# Designing a minibinder against an archaeal FtsZ C-terminal domain-containing protein

The target is a cell division protein FtsZ C-terminal domain-containing protein from Archaea.

Target sequence: MAKKVKDKEPVFIRKIKNKAVRDKVMNTIKFPRLVSLDSSDMKYILGKAKSTSIVSIKASPEKIVKILGQKLKKRGEVKGAILLLEGGTSMRLEELSYITGSVCKRLGPETNVIWGAGINGSMGKEISVDMILAG

Starting binder: SEEEKERRRKEAEAAMNVLKEELEKKFPYGKITYWETEDENGNVVHWVKYIPKKLAEKIEAAQ

Predicted structure:
Amino acid sequence: MAKKVKDKEPVFIRKIKNKAVRDKVMNTIKFPRLVSLDSSDMKYILGKAKSTSIVSIKASPEKIVKILGQKLKKRGEVKGAILLLEGGTSMRLEELSYITGSVCKRLGPETNVIWGAGINGSMGKEISVDMILAG
Amino acid sequence: SEEEKERRRKEAEAAMNVLKEELEKKFPYGKITYWETEDENGNVVHWVKYIPKKLAEKIEAAQ
């Protein structure tokens, strides 16, 4: 039975201690994507975060890597990150690894990174990415 | 149409099965979980989450 996604704020949102971080996540990331992540994982990455930066892009994998790389050059301190990727039936691990790998390289091995990927049959060949940086 | 939505659902399921095989082969020691959601337009979205083993252990220890 598929979960209904509309009724109440995700349980993990109460685990984010900083109000500005909590508000920015809720205002920027569409609710169905938020429910796709486990609350303990979100608590670990976002729970004690004092700031967040969220980048959203839908493009080809090559363009995504370029744009995210440019945004990461301008980043402040980042202790953790969450990547939410969504694409159509053509999306394969090679493309996911290419994008997530590029982000992990730029953030370094000490930064905790979790990623999730969704296949949506209504999407074409572009990939949609939300990158949530926790400071 | 309902026929197009069902076809898209089956194609997405097949694509996720391919992705599952690729992930389990390449990342055998991390935490991998699967689930489904529904988007704003009623399309089923098949999700996978990946957490490296070391990070998954840190999360458990922080519980």

Every structure and every effect on binding described here is a computer prediction, not a measurement.

## 1. Position 35

What does W to Y at position 35, in the binder's first strand, do?

Result: The variant outperforms the starting design in silico and becomes the incumbent, the design that later replacements build on. Both rings rest against target S36 and hydrogen-bond to its backbone. Tyrosine also bonds to the S36 side chain and touches target K3, so a smaller ring with a hydroxyl may suit this polar spot. Elsewhere, binder A12 gains contact with target I119.

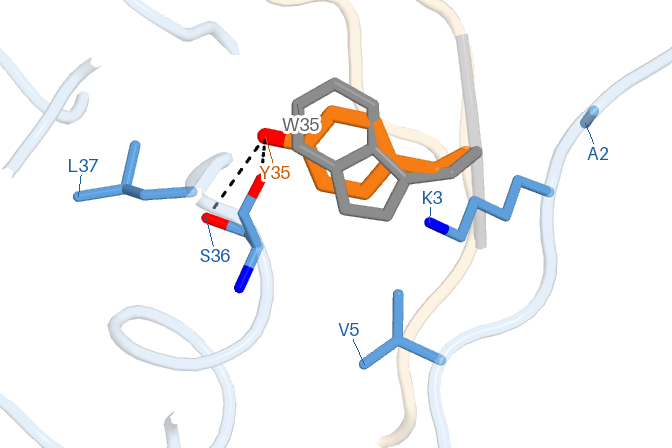
W to Y at position 35, with the old side chain gray, the new one orange, and target residues including K3, S36 and L37 blue. In every panel, a dashed line is a polar contact in that particular model; only those that persist from model to model count as bonds in the text.

## 2. Positions 48 and 49

How does the second strand take V to W at position 48 together with K to N at position 49?

Result: The pair is computed to be strongly unfavorable and is dropped. Binder W48 keeps valine's backbone pairing with target A117. The short N49, however, loses lysine's salt bridge to target D41 and its packing against L37 and I114. Either that loss or tryptophan's bulk could be responsible.

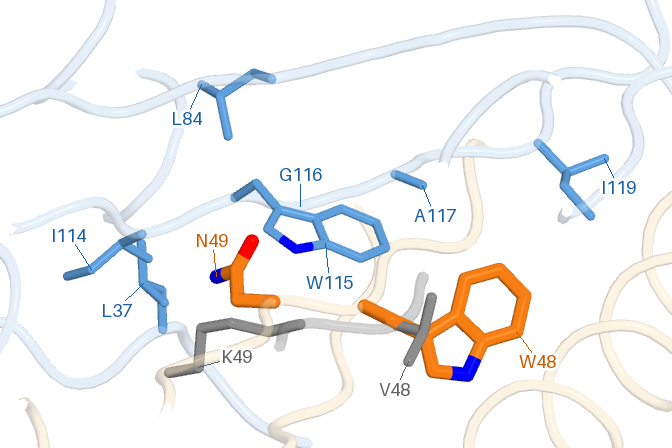
V to W at position 48 and K to N at position 49, with target L37, I114, W115 and A117.

## 3. Position 26

Does reversing a charge in the first helix, K to E at position 26, matter?

Result: Predicted binding is about the same, and the incumbent stays. Both side chains lie against target L93, presumably through their hydrocarbon portions, for which the sign of the charge matters little.

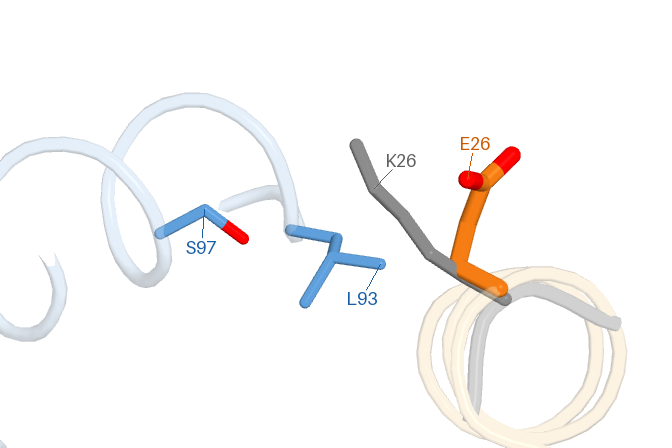
K to E at position 26, with target L93 and S97.

## 4. Position 11

What about the opposite reversal in that helix, E to K at position 11?

Result: The replacement is computed to be neutral and is not kept. Either residue only grazes target T89, which suggests a peripheral position. Binder Y35 loses its bond to the side chain of target S36 at no evident cost.

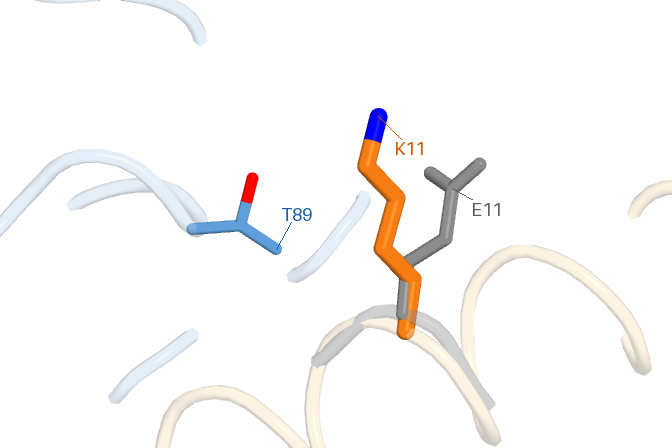
E to K at position 11, with target T89.

## 5. Positions 34 and 45

What follows from Y to V at position 34, in the first strand, plus V to Y at position 45, in the second?

Result: This variant is expected to be a far weaker binder, so the incumbent stands. In the incumbent, binder Y34 touches target A2 and pairs with the backbone of K3, while binder V45 sits against target E86, G118 and N120. The variant cannot be placed reliably on the target, so there are no new contacts to explain the decline or assign it to either replacement.

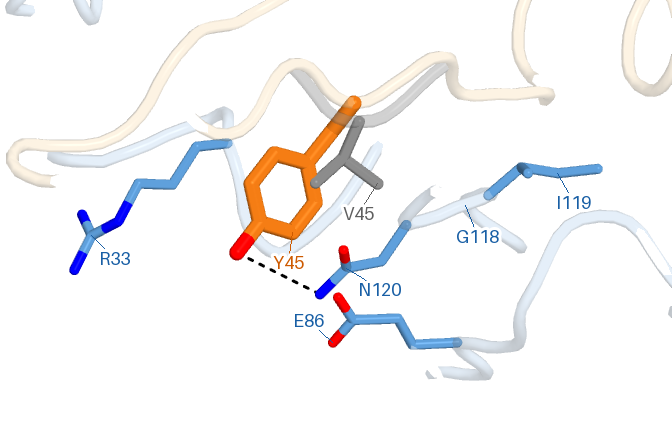
V to Y at position 45, with target E86, G118 and N120.

## 6. Position 50

How does Y to I at position 50, in the second strand, fare?

Result: It underperforms in silico and is set aside. Isoleucine retains both the backbone pairing and the packing with target W115, so the contacts offer no clear explanation. An aromatic ring may simply fit against tryptophan better than a branched side chain does.

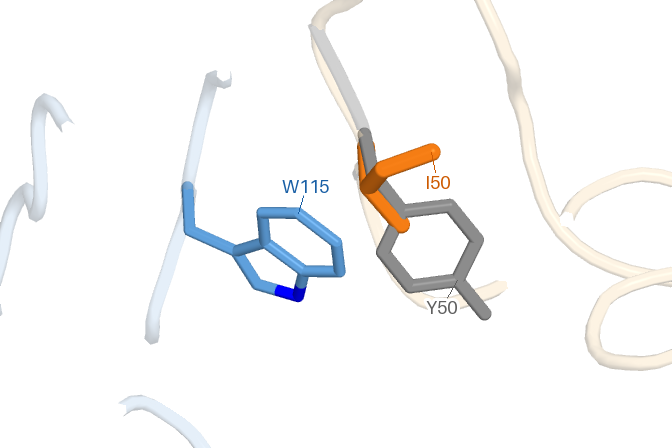
Y to I at position 50, with target W115.

## 7. Positions 36 and 46

What happens with E to Q at position 36, in the first strand, and H to F at position 46, in the second?

Result: The pair is computed to be favorable, and both replacements join Y35 in the new incumbent. Binder F46 keeps histidine's backbone pairing with target I119. Binder Q36 makes no lasting contact, whereas glutamate lies along target A2 to V5. A close approach of like charges, binder D39 and target E86, disappears, but so does the salt bridge from binder E40 to target K30.

Reduced repulsion may help, as may phenylalanine's preference for strands. The contacts do not settle this, and neither replacement can be credited alone.

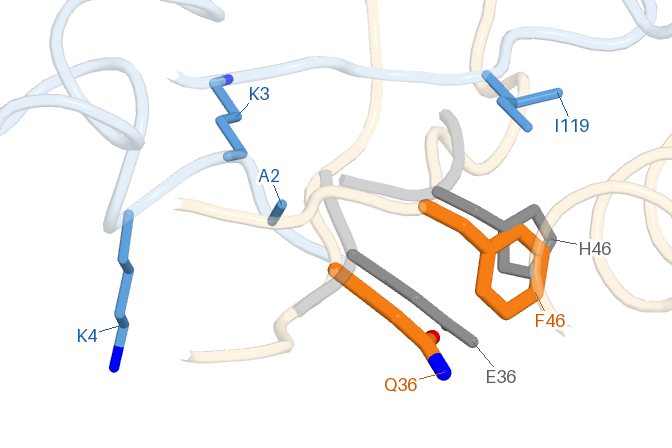
E to Q at position 36 and H to F at position 46, with target A2, K3, K4 and I119.

## 8. Position 12

What is the effect of A to E at position 12, in the first helix?

Result: A much weaker binder is expected, and alanine stays. Glutamate still touches target I119 and adds a hydrogen bond to the backbone of G121. However, binder D39 loses its bond to target N120, and binder V45 loses contact with target E86. The longer, charged side chain seems to disturb the surrounding fit by more than its new bond repays.

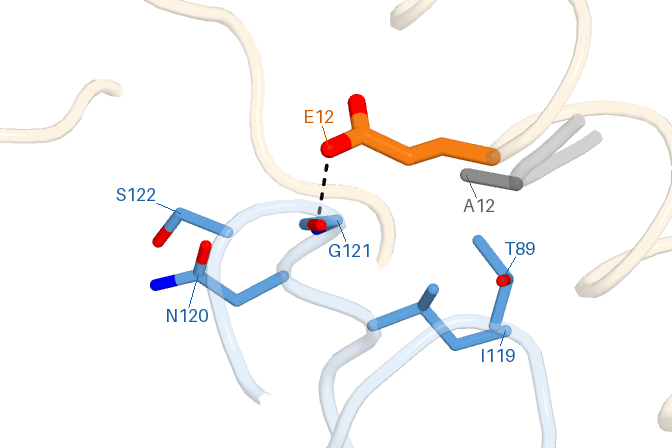
A to E at position 12, with target I119, N120 and G121.

## 9. Positions 8 and 47

How do R to Y at position 8 and W to Y at position 47 compare with the incumbent?

Result: Together they underperform in silico, and neither is kept. In the first helix, binder Y8 touches target G121 and S122 just as arginine does. In the second strand, binder W47 spans target R33, S36, E86 and G116 through G118, while tyrosine reaches only A117 and G118. That reduced coverage is a plausible cause, although the variant does not isolate it.

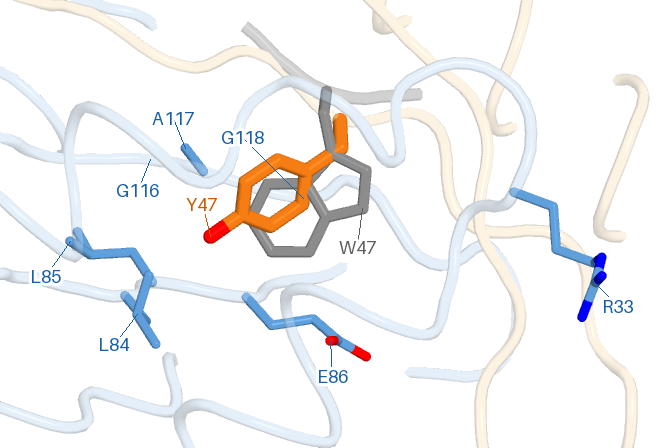
W to Y at position 47, with target R33, E86, A117 and G118.

## 10. Position 35

What does Y to A at position 35 do to the first strand's fit?

Result: The replacement is computed to be unfavorable, so tyrosine remains. Alanine touches target L37 but gives up the packing and backbone hydrogen bond with S36 that both tyrosine and tryptophan provide. Binder W47 also loses target R33 and S36, suggesting that a ring at position 35 helps hold this whole patch in place.

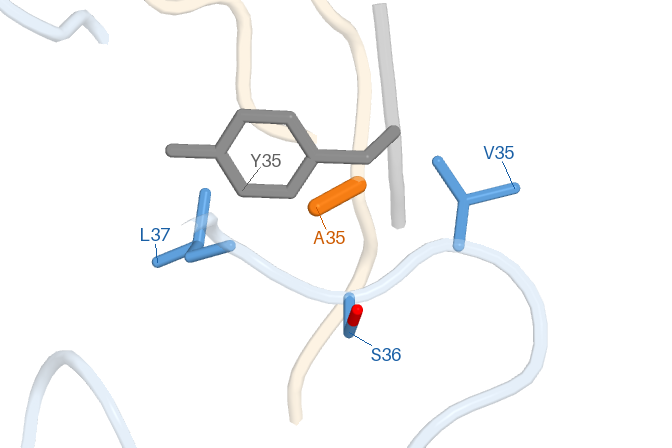
Y to A at position 35, with target V35, S36 and L37.

## 11. Position 49

What comes of K to L at position 49, in the second strand?

Result: The variant is about level with the incumbent in silico and is not adopted. Leucine gives up lysine's salt bridge to target D41, hydrogen bond to S39 and contact with M42, but keeps I114 and adds L37. Hydrophobic packing may compensate, as may new salt bridges from binder K31 and E40. A positive charge here appears dispensable, so its loss alone is unlikely to explain variant 2.

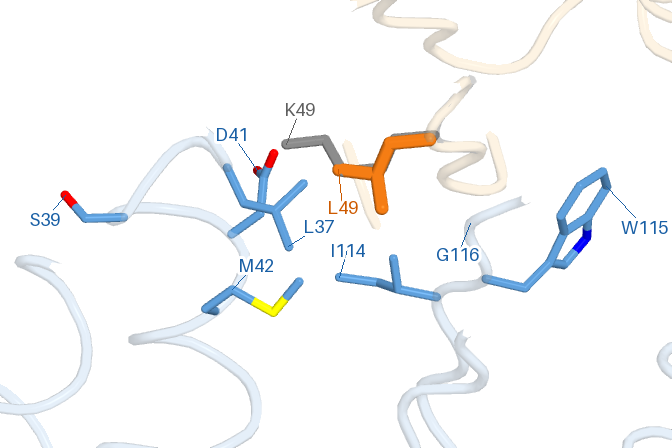
K to L at position 49, with target L37, S39, D41, M42 and I114.

## 12. Position 45

How does V to Y at position 45 behave on its own?

Result: It underperforms by a wide margin in silico, and valine is retained. Tyrosine keeps target N120 but trades E86 and G118 for R33. Binder A12, D39 and W47 lose contacts with target I119, N120 and G116, respectively. The ring is probably too large for this second-strand site, which could also account for variant 5.

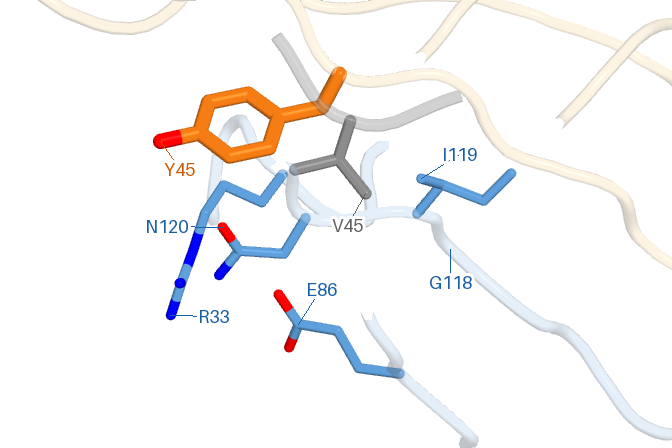
V to Y at position 45, with target R33, E86, G118 and N120.

## 13. Positions 26 and 50

What if K to P at position 26 is combined with Y to F at position 50?

Result: The variant is expected to be a weaker binder and is discarded. Binder F50 preserves the pairing and packing with target W115, while binder P26 nearly loses touch with target L93. Proline may distort the end of the first helix, but a cost from removing tyrosine's hydroxyl cannot be excluded.

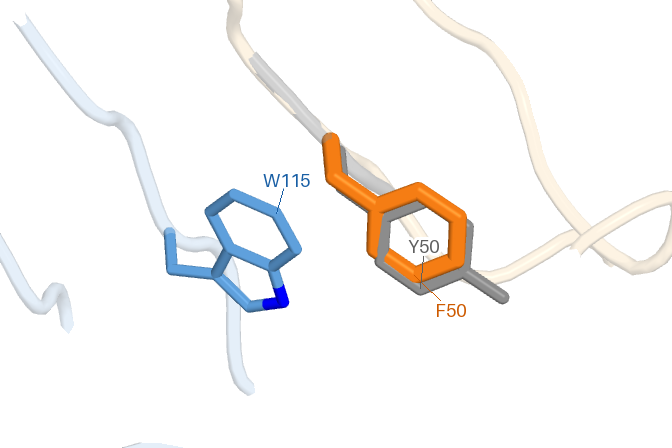
Y to F at position 50, with target W115.

## 14. Positions 12 and 47

Where do A to S at position 12 and W to V at position 47 leave the design?

Result: The combination is computed to be highly unfavorable, and the incumbent holds. Binder S12 exchanges packing against target I119 for a hydrogen bond to the backbone of G121. Binder V47 only brushes target A117 and G118, leaving most of tryptophan's patch uncovered. Both replacements remove packing, and either could contribute.

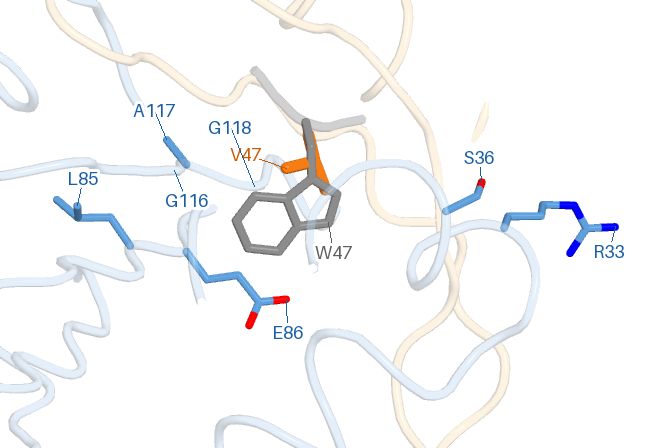
W to V at position 47, with target R33, S36, E86, A117 and G118.

## 15. Position 15

Does A to S at position 15, in the first helix, make a difference?

Result: Binding is predicted to be essentially unchanged, and alanine stays. Serine meets the same target residues, T89 and I119, and is apparently small enough to fit despite its hydroxyl.

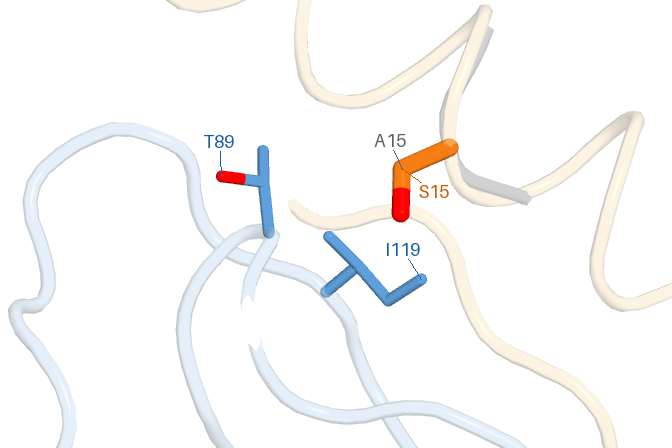
A to S at position 15, with target T89 and I119.

## 16. Position 22

How does the first helix respond to E to Q at position 22?

Result: The replacement is computed to be neutral and is not carried forward. Glutamine is close to glutamate in shape and likewise rests against target L93, a contact that seems not to need the charge.

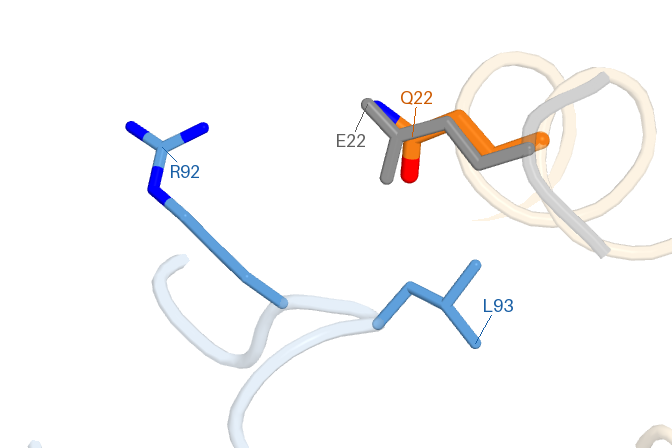
E to Q at position 22, with target R92 and L93.

## What this target wants from a binder

The best design is variant 7, which carries W to Y at position 35, E to Q at position 36 and H to F at position 46. It is expected to be a far stronger binder than the starting design, and its interface is predicted with confidence.

Final binder: SEEEKERRRKEAEAAMNVLKEELEKKFPYGKITYYQTEDENGNVVFWVKYIPKKLAEKIEAAQ

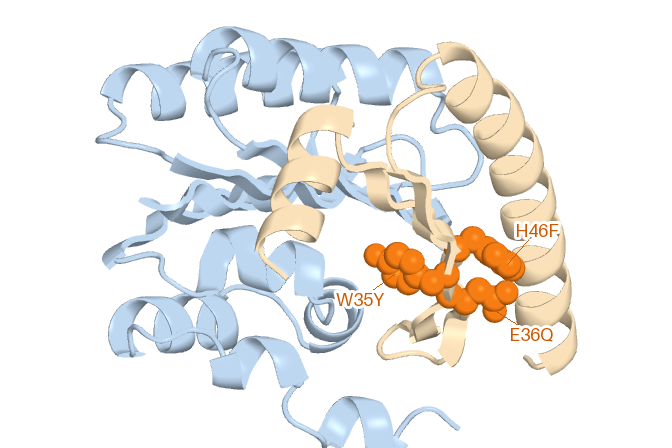
The final complex, with the target pale blue, the binder pale orange, and side chains that differ from the start as orange spheres.

The predictions favor a binder strand that pairs with the target's strand, with the backbones of binder F46, V48 and Y50 bonding to target I119, A117 and W115, respectively. Alongside it, the binder's first helix covers target I119 and L93, and its second helix covers target Y44. The hydrophobic binder residues involved, including M16, L19, L23, L55 and I59, are untested.

Among the binder's side chains, the predictions favor a compact valine at 45, a small alanine at 12, and tyrosines at 35 and 50, facing target S36 and W115. They also point to a broad tryptophan at 47 and to Q36 with F46, although that evidence comes only from paired replacements. Position 49 accepts lysine or leucine, both of which reach target I114. Positions 11 and 26 tolerate charge reversal, and positions 15 and 22 tolerate conservative replacements.

The predictions argue against a bulky ring at 45, a long acidic side chain at 12, and removing the ring at 35 or 50. Less certainly, they disfavor shrinking W47, combining W48 with N49, and combining P26 with F50. Overall, they favor preserving the close fit around the paired strands over adding a hydrogen bond at its expense.